# Side-chain substitutions in a minibinder against an Rrf2 family regulator

The target was a BadM/Rrf2 family transcriptional regulator from Acetobacterium, possibly a single domain of the full protein.

Target sequence: MKVTSGVEQAVCILLMLASQQDGQPLKSITLSKRLQVSDSYLKKILRKLVVGGLINSNASKTGGFTLAKPDEAITLLDVFEAIEGSEPFFVPSNLVEKVFLMPETIEKNKNAVRNVISEAEALFKDSLKKCKLKQLRYYDQNNIPGVVDWNAIVENELVLKGGDTLAKK

Starting minibinder, 86 residues: SNLTILELLAGIRANFTALGKTDDDDEKDAAASGAGPYIQAALAKLEEKGQPDNAKALKTKVTSQDLDSNDMEDVFKVLDEIAANQ

Here is the predicted structure of the unmutated complex.
Amino acid sequence: MKVTSGVEQAVCILLMLASQQDGQPLKSITLSKRLQVSDSYLKKILRKLVVGGLINSNASKTGGFTLAKPDEAITLLDVFEAIEGSEPFFVPSNLVEKVFLMPETIEKNKNAVRNVISEAEALFKDSLKKCKLKQLRYYDQNNIPGVVDWNAIVENELVLKGGDTLAKK
Amino acid sequence: SNLTILELLAGIRANFTALGKTDDDDEKDAAASGAGPYIQAALAKLEEKGQPDNAKALKTKVTSQDLDSNDMEDVFKVLDEIAANQ
């Protein structure tokens, strides 16, 4: 088990949405260009975040994505569960019963292993639950949360790359 | 939401049915976007009506579902189990 790059990418997406000027939606192309991932890969992450209740999608072609909850109501556990799922870490199988012949010892040791893993899972999830998205934001020297117009940054970057003779219009 | 639990579950089912019928990214995006609000409203209403085990079961299944799959049978089973408890 590990925290995948999908979780890191989801945190970045949510931080971009939280920092977007005036809460304006971010387009998928803006997100994919900043994350340097394909549109297809990005859309898979975004679907999980929508189904997980962390972002909303606007229906129109000019729409985009916004946070579904305030940044103080989103935890790193919410992000982990949206990306990796919320099933228990240990789902018992009957492998031990197939391998070994001592039913009382098998049940005792299976319960002991289950309990150890469940305790570790609880500690892991409790730690993630304490980290709110708001805590991961950038704050300037006056403790004001950083605000960015990500759509404008990407559009200006494309304009500058498109030519030095850009019309003033 | 003024929708009943049964109406919200039907909204989830319709969108997951659409998810399972397509391999097209734009169609999957539309279905996921349609499902999201119904899922959120259903989770909130299940908690409001004192059904936290049903809310946990719904949340667990929808967050663990392979959204790229065409097989949504496990989602439908959870929706049916919750509906039967209403």
């Amino acid at each position: 088990m590990k925290v995948t790059s999908g979780v890191e990418q989801a945190v970045c997406i949510l931080l971009m949405l939280a920092s977007q000027q005036d809460g304006q939606p971010l387009k998928s192309i803006t997100l994919s260009k900043r994350l340097q991932v394909s549109d297809s890969y990005l859309k898979k992450i975004l679907r999980k975040l929508v189904v997980g209740g962390l972002i909303n999608s606007n229906a129109s072609k000019t729409g985009g994505f916004t946070l579904a909850k305030p940044d103080e109501a989103i935890t790193l556990l919410d992000v982990f569960e949206a990306i990796e799922g919320s099933e228990p870490f240990f789902v018992p199988s009957n492998l031990v019963e197939k391998v070994f012949l001592m039913p009382e010892t098998i049940e005792k040791n299976k319960n002991a292993v289950r309990n150890v893993i469940s305790e570790a899972e609880a500690l892991f999830k409790d730690s993630l639950k304490k980290c709110k998205l708001k805590q991961l934001r950038y704050y300037d020297q006056n403790n004001i949360p950083g605000v960015v117009d990500w759509n404008a940054i990407v559009e200006n970057e494309l304009v500058l790359k498109g030519g030095d003779t850009l019309a003033k219009k | 939401s003024n929708l009943t639990i049964l109406e919200l579950l039907a909204g989830i089912r319709a969108n997951f049915t659409a998810l399972g019928k397509t391999d097209d990214d734009d169609e999957k995006d539309a279905a996921a976007s349609g499902a999201g609000p119904y899922i959120q409203a259903a989770l909130a209403k299940l908690e409001e009506k004192g059904q936290p085990d049903n809310a946990k079961a719904l949340k667990t299944k929808v967050t663990s579902q392979d959204l790229d799959s065409n097989d949504m049978e496990d989602v439908f089973k959870v929706l049916d189990e919750i509906a039967a408890n209403q």

The site centred on a target helix carrying the basic residues K43, K44, R47 and K48 alongside the nonpolar L46, V50 and V51. It also took in G53 in a loop, S57 and F65 in strands, and a more acidic stretch from E81 to P88.

The binder met this surface with two helices and a loop. Helix 2 directed D25, D26 and D29 toward target K43 and R47, helix 3 faced the acidic stretch, and loop residues L67 and D68 lay against the basic helix. Each mutant was compared with the reference, meaning the best design up to that point, which was initially the starting sequence. All structures and changes in binding described here were computed, and none was measured.

## 1. Mutant D26L

The substitution D26L was predicted to weaken binding greatly and was not kept. In the reference, D26 on binder helix 2 formed a salt bridge with target K43. Leucine is similar in size to aspartate but can neither pair with a charge nor accept a hydrogen bond. Loss of a polar partner for the lysine was a plausible cause, although the mutant could not be placed reliably on the target.

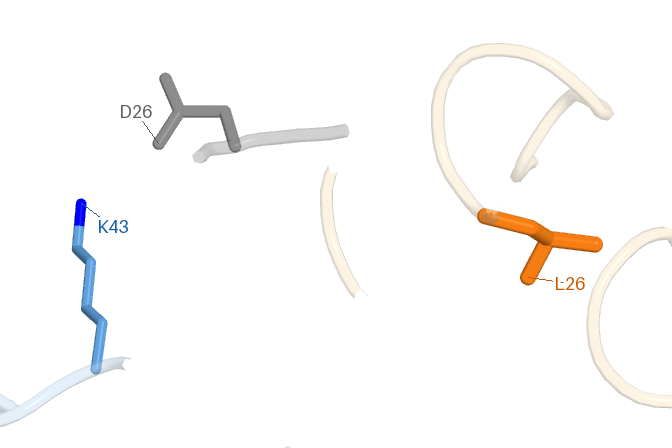
Close-up of D26L laid onto the earlier design's pose, with the old side chain in gray, the new one in orange and target K43 in blue. Here and below, any dashes link polar atoms that lie close in one sampled model; the discussion ignores those that don't recur across predictions.

## 2. Mutant D25E/A32R

Combining D25E with A32R gave a far poorer predicted binder, and the reference stood. Both helix 2 positions had engaged target R47: D25 through a salt bridge and a backbone hydrogen bond, and A32 through packing. No dependable model of the new complex emerged. Glutamate keeps the charge but holds it farther out, while arginine at position 32 would bring bulk and positive charge next to R47. Either substitution could have been responsible.

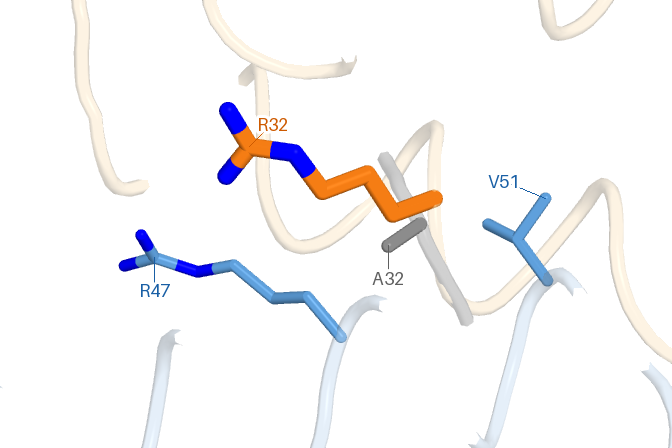
Binder substitution A32R, shown with target R47 and V51.

## 3. Mutant I39M/S64A

The mutant carrying I39M and S64A was far inferior by the score and was discarded. I39 on helix 2 had only grazed target V51, whereas S64 on helix 3 had hydrogen-bonded to the backbone of target S86 and rested against E87. Alanine lacks the serine hydroxyl, and methionine replaces a branched side chain with a more flexible one. With the binding geometry uncertain, the two effects could not be separated.

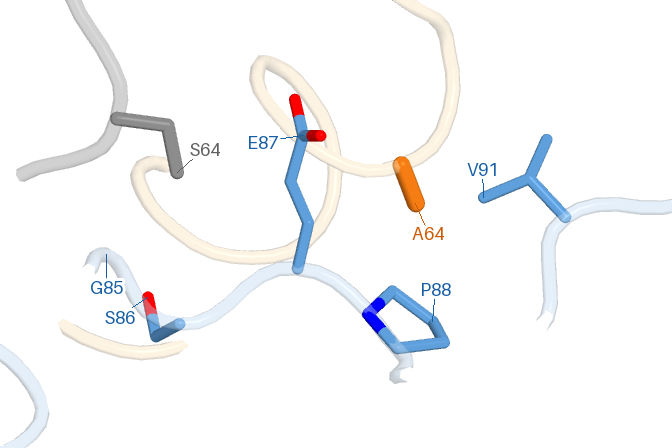
S64A laid onto the earlier design's pose, with target G85, S86, E87, P88 and V91.

## 4. Mutant T60H/S64Y

With T60H and S64Y together on helix 3, the design was expected to be a much weaker binder, so neither was retained. Both original residues had contacted target E87, and S64 had also bonded to the S86 backbone. Two aromatic rings might have crowded this target loop, but the modelled complex was too uncertain to show it.

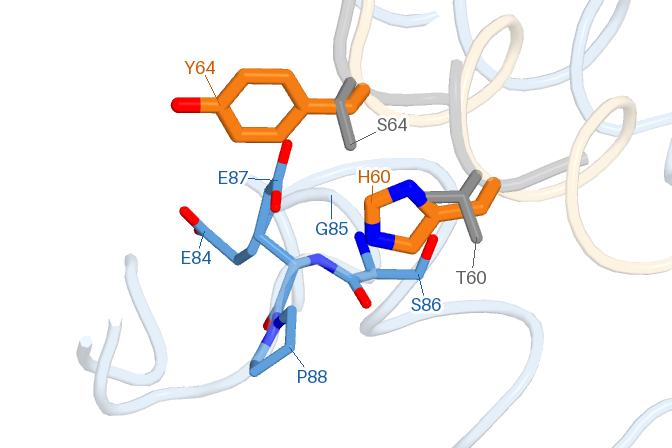
S64Y and T60H, shown with target residues E84 through P88.

## 5. Mutant T60H

T60H alone left predicted binding about the same, and the starting design remained the reference. The histidine kept the contact with target E87, lay against S86 and hydrogen-bonded to its backbone. Binder S64 also gained a hydrogen bond to E87. Additional contacts therefore did not guarantee a better design, perhaps because polar groups must give up water to make them. The tolerance of T60H also pointed to S64Y, alone or in combination, as the likely problem in mutant 4.

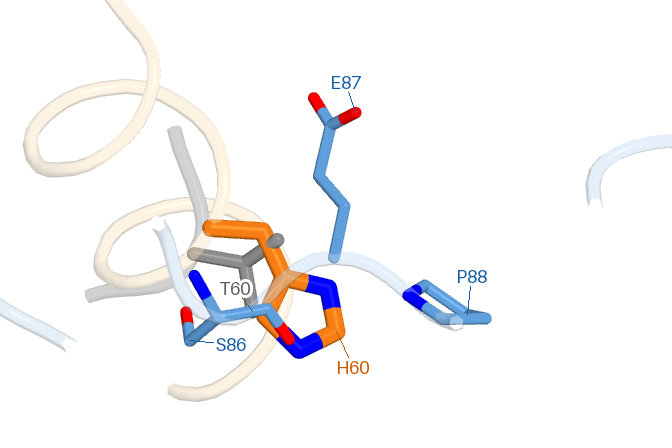
T60H, shown with target S86, E87 and P88.

## 6. Mutant G36A

G36A was predicted to strengthen binding, and this mutant became the reference. Glycine on helix 2 had scarcely reached target V50, whereas the alanine methyl group packed against it. Alanine also favors a helix more than glycine does, so both nonpolar contact and a steadier backbone may have contributed. The gain came despite the loss of a hydrogen bond between binder S33 and target S57.

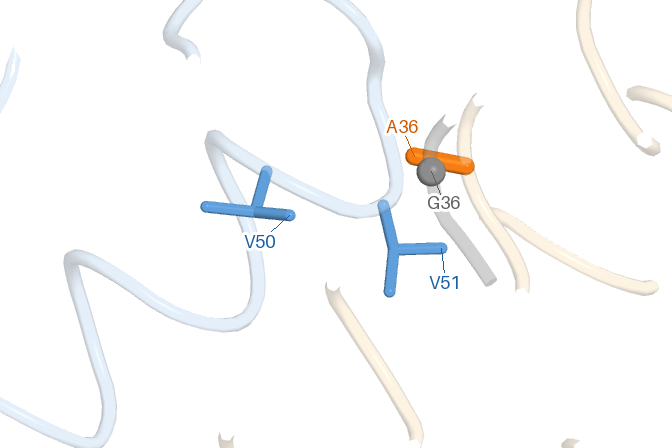
G36A, shown with target V50 and V51.

## 7. Mutant S33N

Introducing S33N into the G36A reference produced a much poorer predicted binder, which was set aside. S33 on helix 2 had made only marginal contact with target V50 and S57. Asparagine packed against S57, and binder Q40 gained a hydrogen bond to the backbone of target V51. These added contacts did not explain the decline.

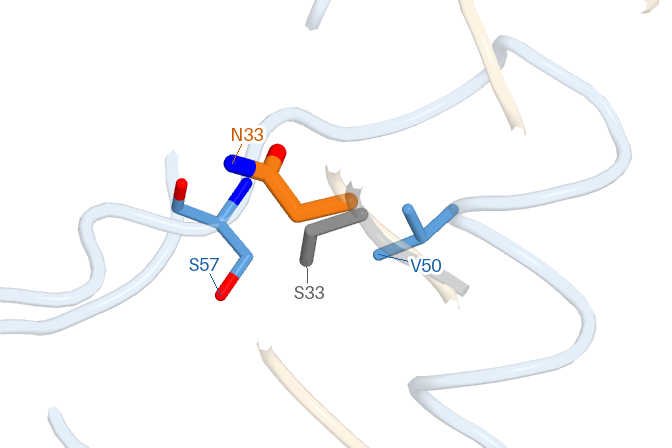
S33N, shown with target V50 and S57.

## 8. Mutant S33G/S64G

The pair S33G and S64G was predicted to weaken binding sharply, leaving the reference unchanged. There, S33 lay at the edge of contact with target V50 and S57, and S64 rested on target E87. The mutant had no well-defined position on the target. A glycine in each of helices 2 and 3 removed side chains and may have loosened both helices, but neither substitution could be singled out.

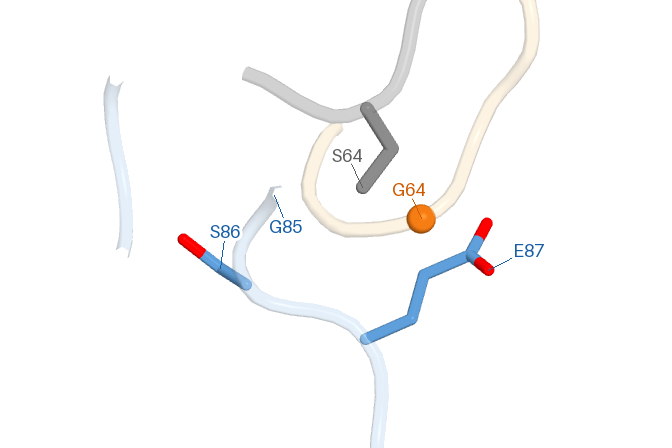
S64G laid onto the earlier design's pose, with target G85, S86 and E87.

## 9. Mutant S33T

The S33T mutant was far inferior by the score, and serine was retained. Threonine, like asparagine, turned a glancing contact with target S57 into closer packing. Since both larger residues fared badly, position 33 may have had little room to spare, although the contacts themselves revealed no defect.

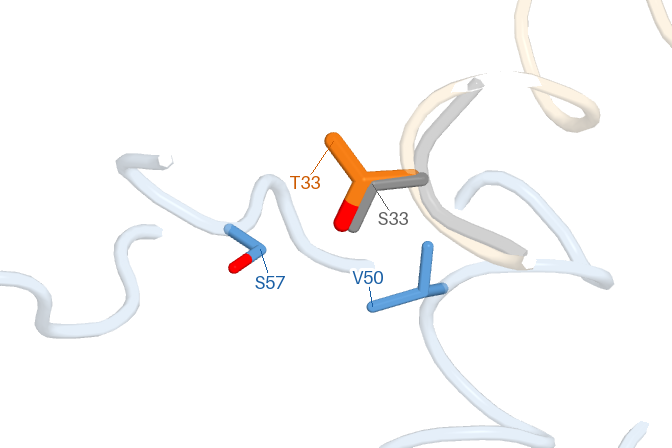
S33T, shown with target V50 and S57.

## 10. Mutant A36V

A36V was expected to give a much weaker binder, so alanine stayed. Valine still touched target V50, but binder Q40 lost its packing against target G53, and binder T63 lost its hydrogen bond to the target S86 backbone. The branched side chain may have propped the surfaces apart, and it also suits a helix less well. Taken together, glycine, alanine and valine suggested that this position had space for about one methyl group.

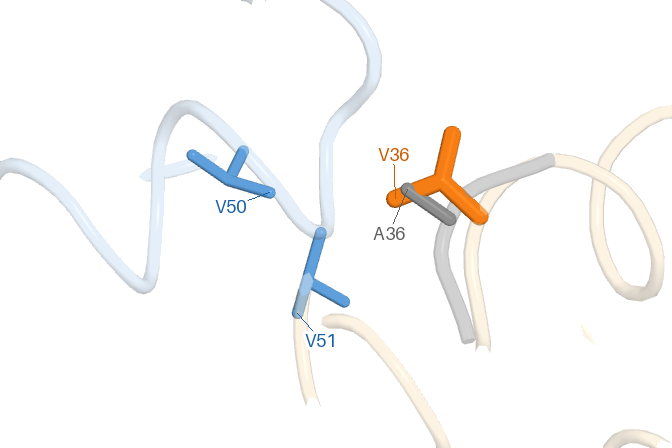
A36V, shown with target V50 and V51.

## 11. Mutant A32Y

The substitution A32Y yielded a far poorer predicted binder and was not carried forward. Alanine had contacted target R47, and tyrosine extended that contact to V50 and V51. However, the binder moved on the target. Although binder T63 now reached V51, helix 2 lost the salt bridge from D25 to R47, the packing of K28 against R47 and that of A36 against V50. The ring apparently made room for itself at its neighbors' expense.

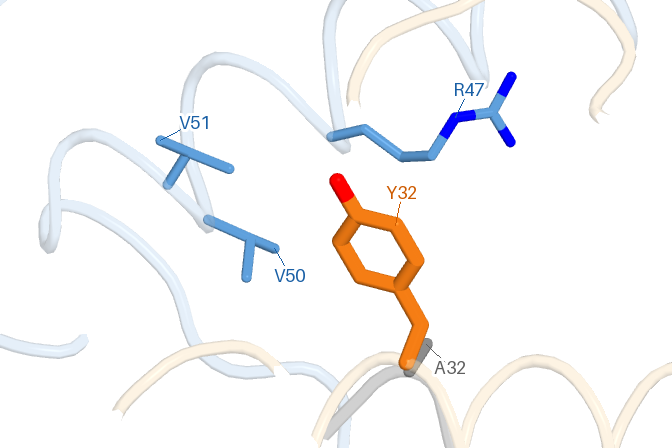
A32Y with the old binder laid onto the new pose, alongside target R47, V50 and V51.

## 12. Mutant K28G

K28G was predicted to weaken binding severely, and the reference again stood. K28 on helix 2 had lain against target R47 despite their like charges, as the long hydrocarbon portion of lysine can allow. Glycine would remove that surface and could destabilize the helix. Both explanations remained tentative because the mutant could not be positioned with confidence.

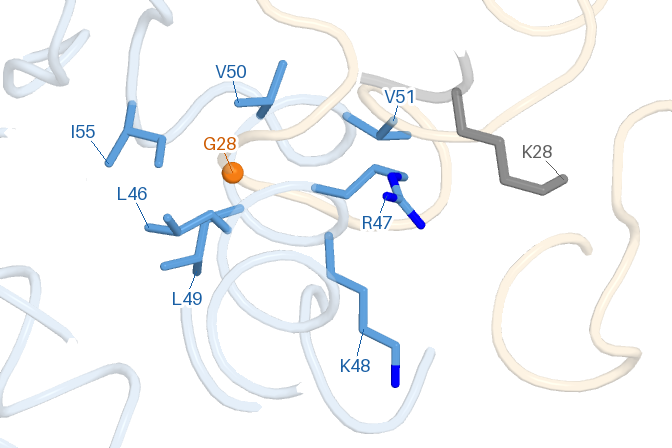
K28G laid onto the earlier design's pose, with target L46 through V51 and I55.

## 13. Mutant A30K

The A30K mutant was superior by the score and became the reference, now carrying G36A and A30K. Neither alanine nor lysine at this helix 2 position touched the target consistently, so contacts did not account for the gain. One possibility was that a positive charge stabilized the binder's own strongly acidic segment just before it.

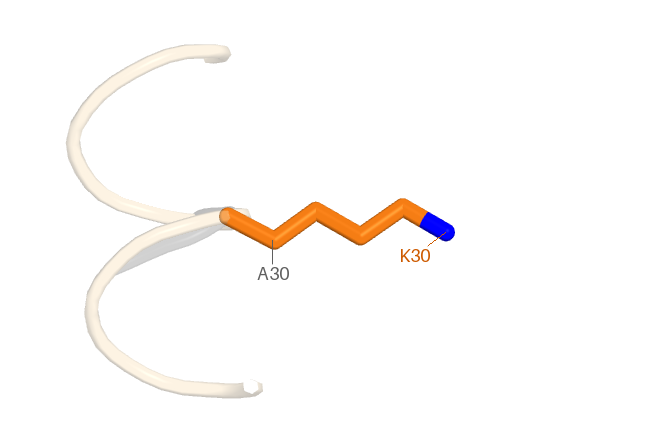
Close-up of A30K, with no target residue near enough to be drawn.

## 14. Mutant D29M/T60I

Adding D29M and T60I gave a better predicted binder, and both entered the reference. D29 on helix 2 had formed a salt bridge with target R47. Methionine gave this up and nestled among target K43, L46, R47, S57 and F65, where leucine, phenylalanine and the hydrocarbon stems of the basic residues offered a nonpolar surface.

On helix 3, T60 had contacted target S86 and E87 in the preceding reference, whereas isoleucine touched only E87. Binder T63 gained packing against target G85, and binder S64 lost a hydrogen bond to E87. The broad methionine contact was an attractive explanation for the gain, but neither substitution was tested alone.

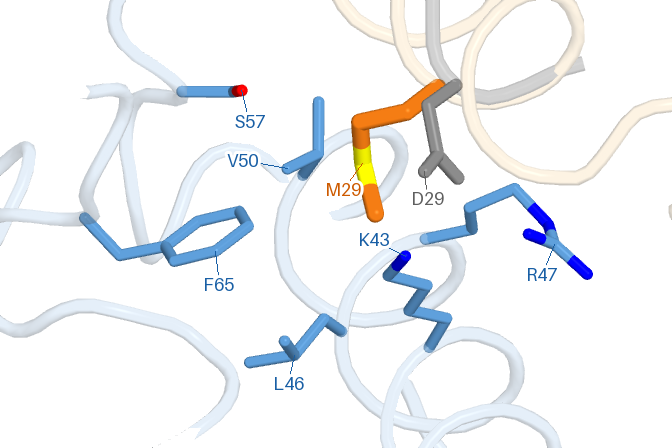
D29M, shown with target K43, L46, R47, V50, S57 and F65.

## 15. Mutant D26N

D26N made essentially no difference to predicted binding and was not adopted. The salt bridge from binder D26 to target K43 became a hydrogen bond from asparagine. Set beside D26L, which was tested in an earlier background, this suggested that a polar partner for K43 mattered more than a full negative charge.

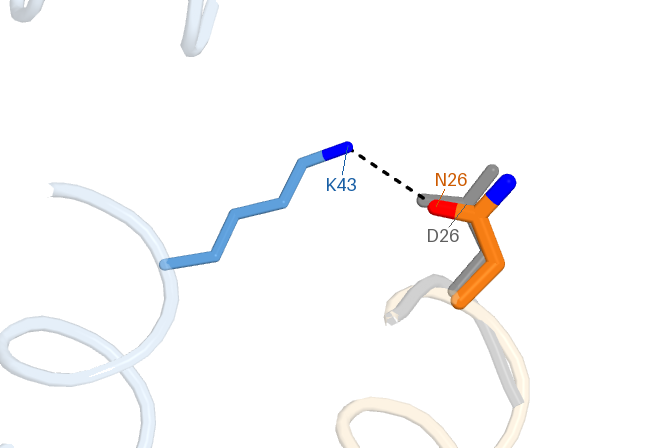
D26N, shown with target K43.

## The resulting design

The best design was mutant 14, which carried D29M, A30K, G36A and T60I. It was expected to be a far stronger binder than the starting sequence, and its interface was modelled with confidence.

Final sequence: SNLTILELLAGIRANFTALGKTDDDDEKMKAASGAAPYIQAALAKLEEKGQPDNAKALKIKVTSQDLDSNDMEDVFKVLDEIAANQ

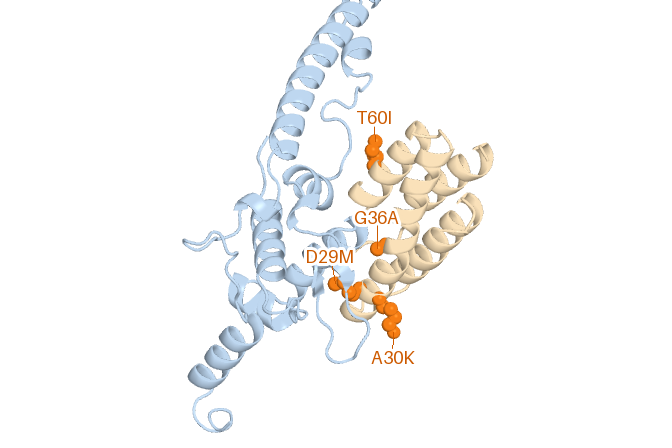
The whole final complex, with the target in pale blue, the binder in pale orange and the side chains that differ from the start as orange spheres.

## What the target wanted from a binder

The predictions favored closely fitted nonpolar contacts flanked by polar partners for the target's basic helix. On binder helix 2, these were methionine at 29 reaching target L46 and F65, alanine at 36 against V50, aspartate at 25 and lysine at 28 beside R47, and aspartate or asparagine at 26 facing K43. Alanine at 32 and serine at 33 were preferred to the larger residues tried, and lysine at 30 helped without a steady target contact.

On helix 3, position 60 accommodated threonine, histidine or, in company with D29M, isoleucine near target E87. Serine was the safest choice at 64, although its replacements were all tested in double mutants. Other contacts persisted without being varied: binder Q40 with target G53, K59 with E81, T63 with S86, L67 with R47, K48 and V51, and D68 with K44 and R47.

The predictions disfavored added bulk at binder positions 32 and 33, valine at 36, leucine at 26, and new glycines in the contacting helices. A side chain that made more contacts was not necessarily an improvement, particularly when its neighbors lost theirs.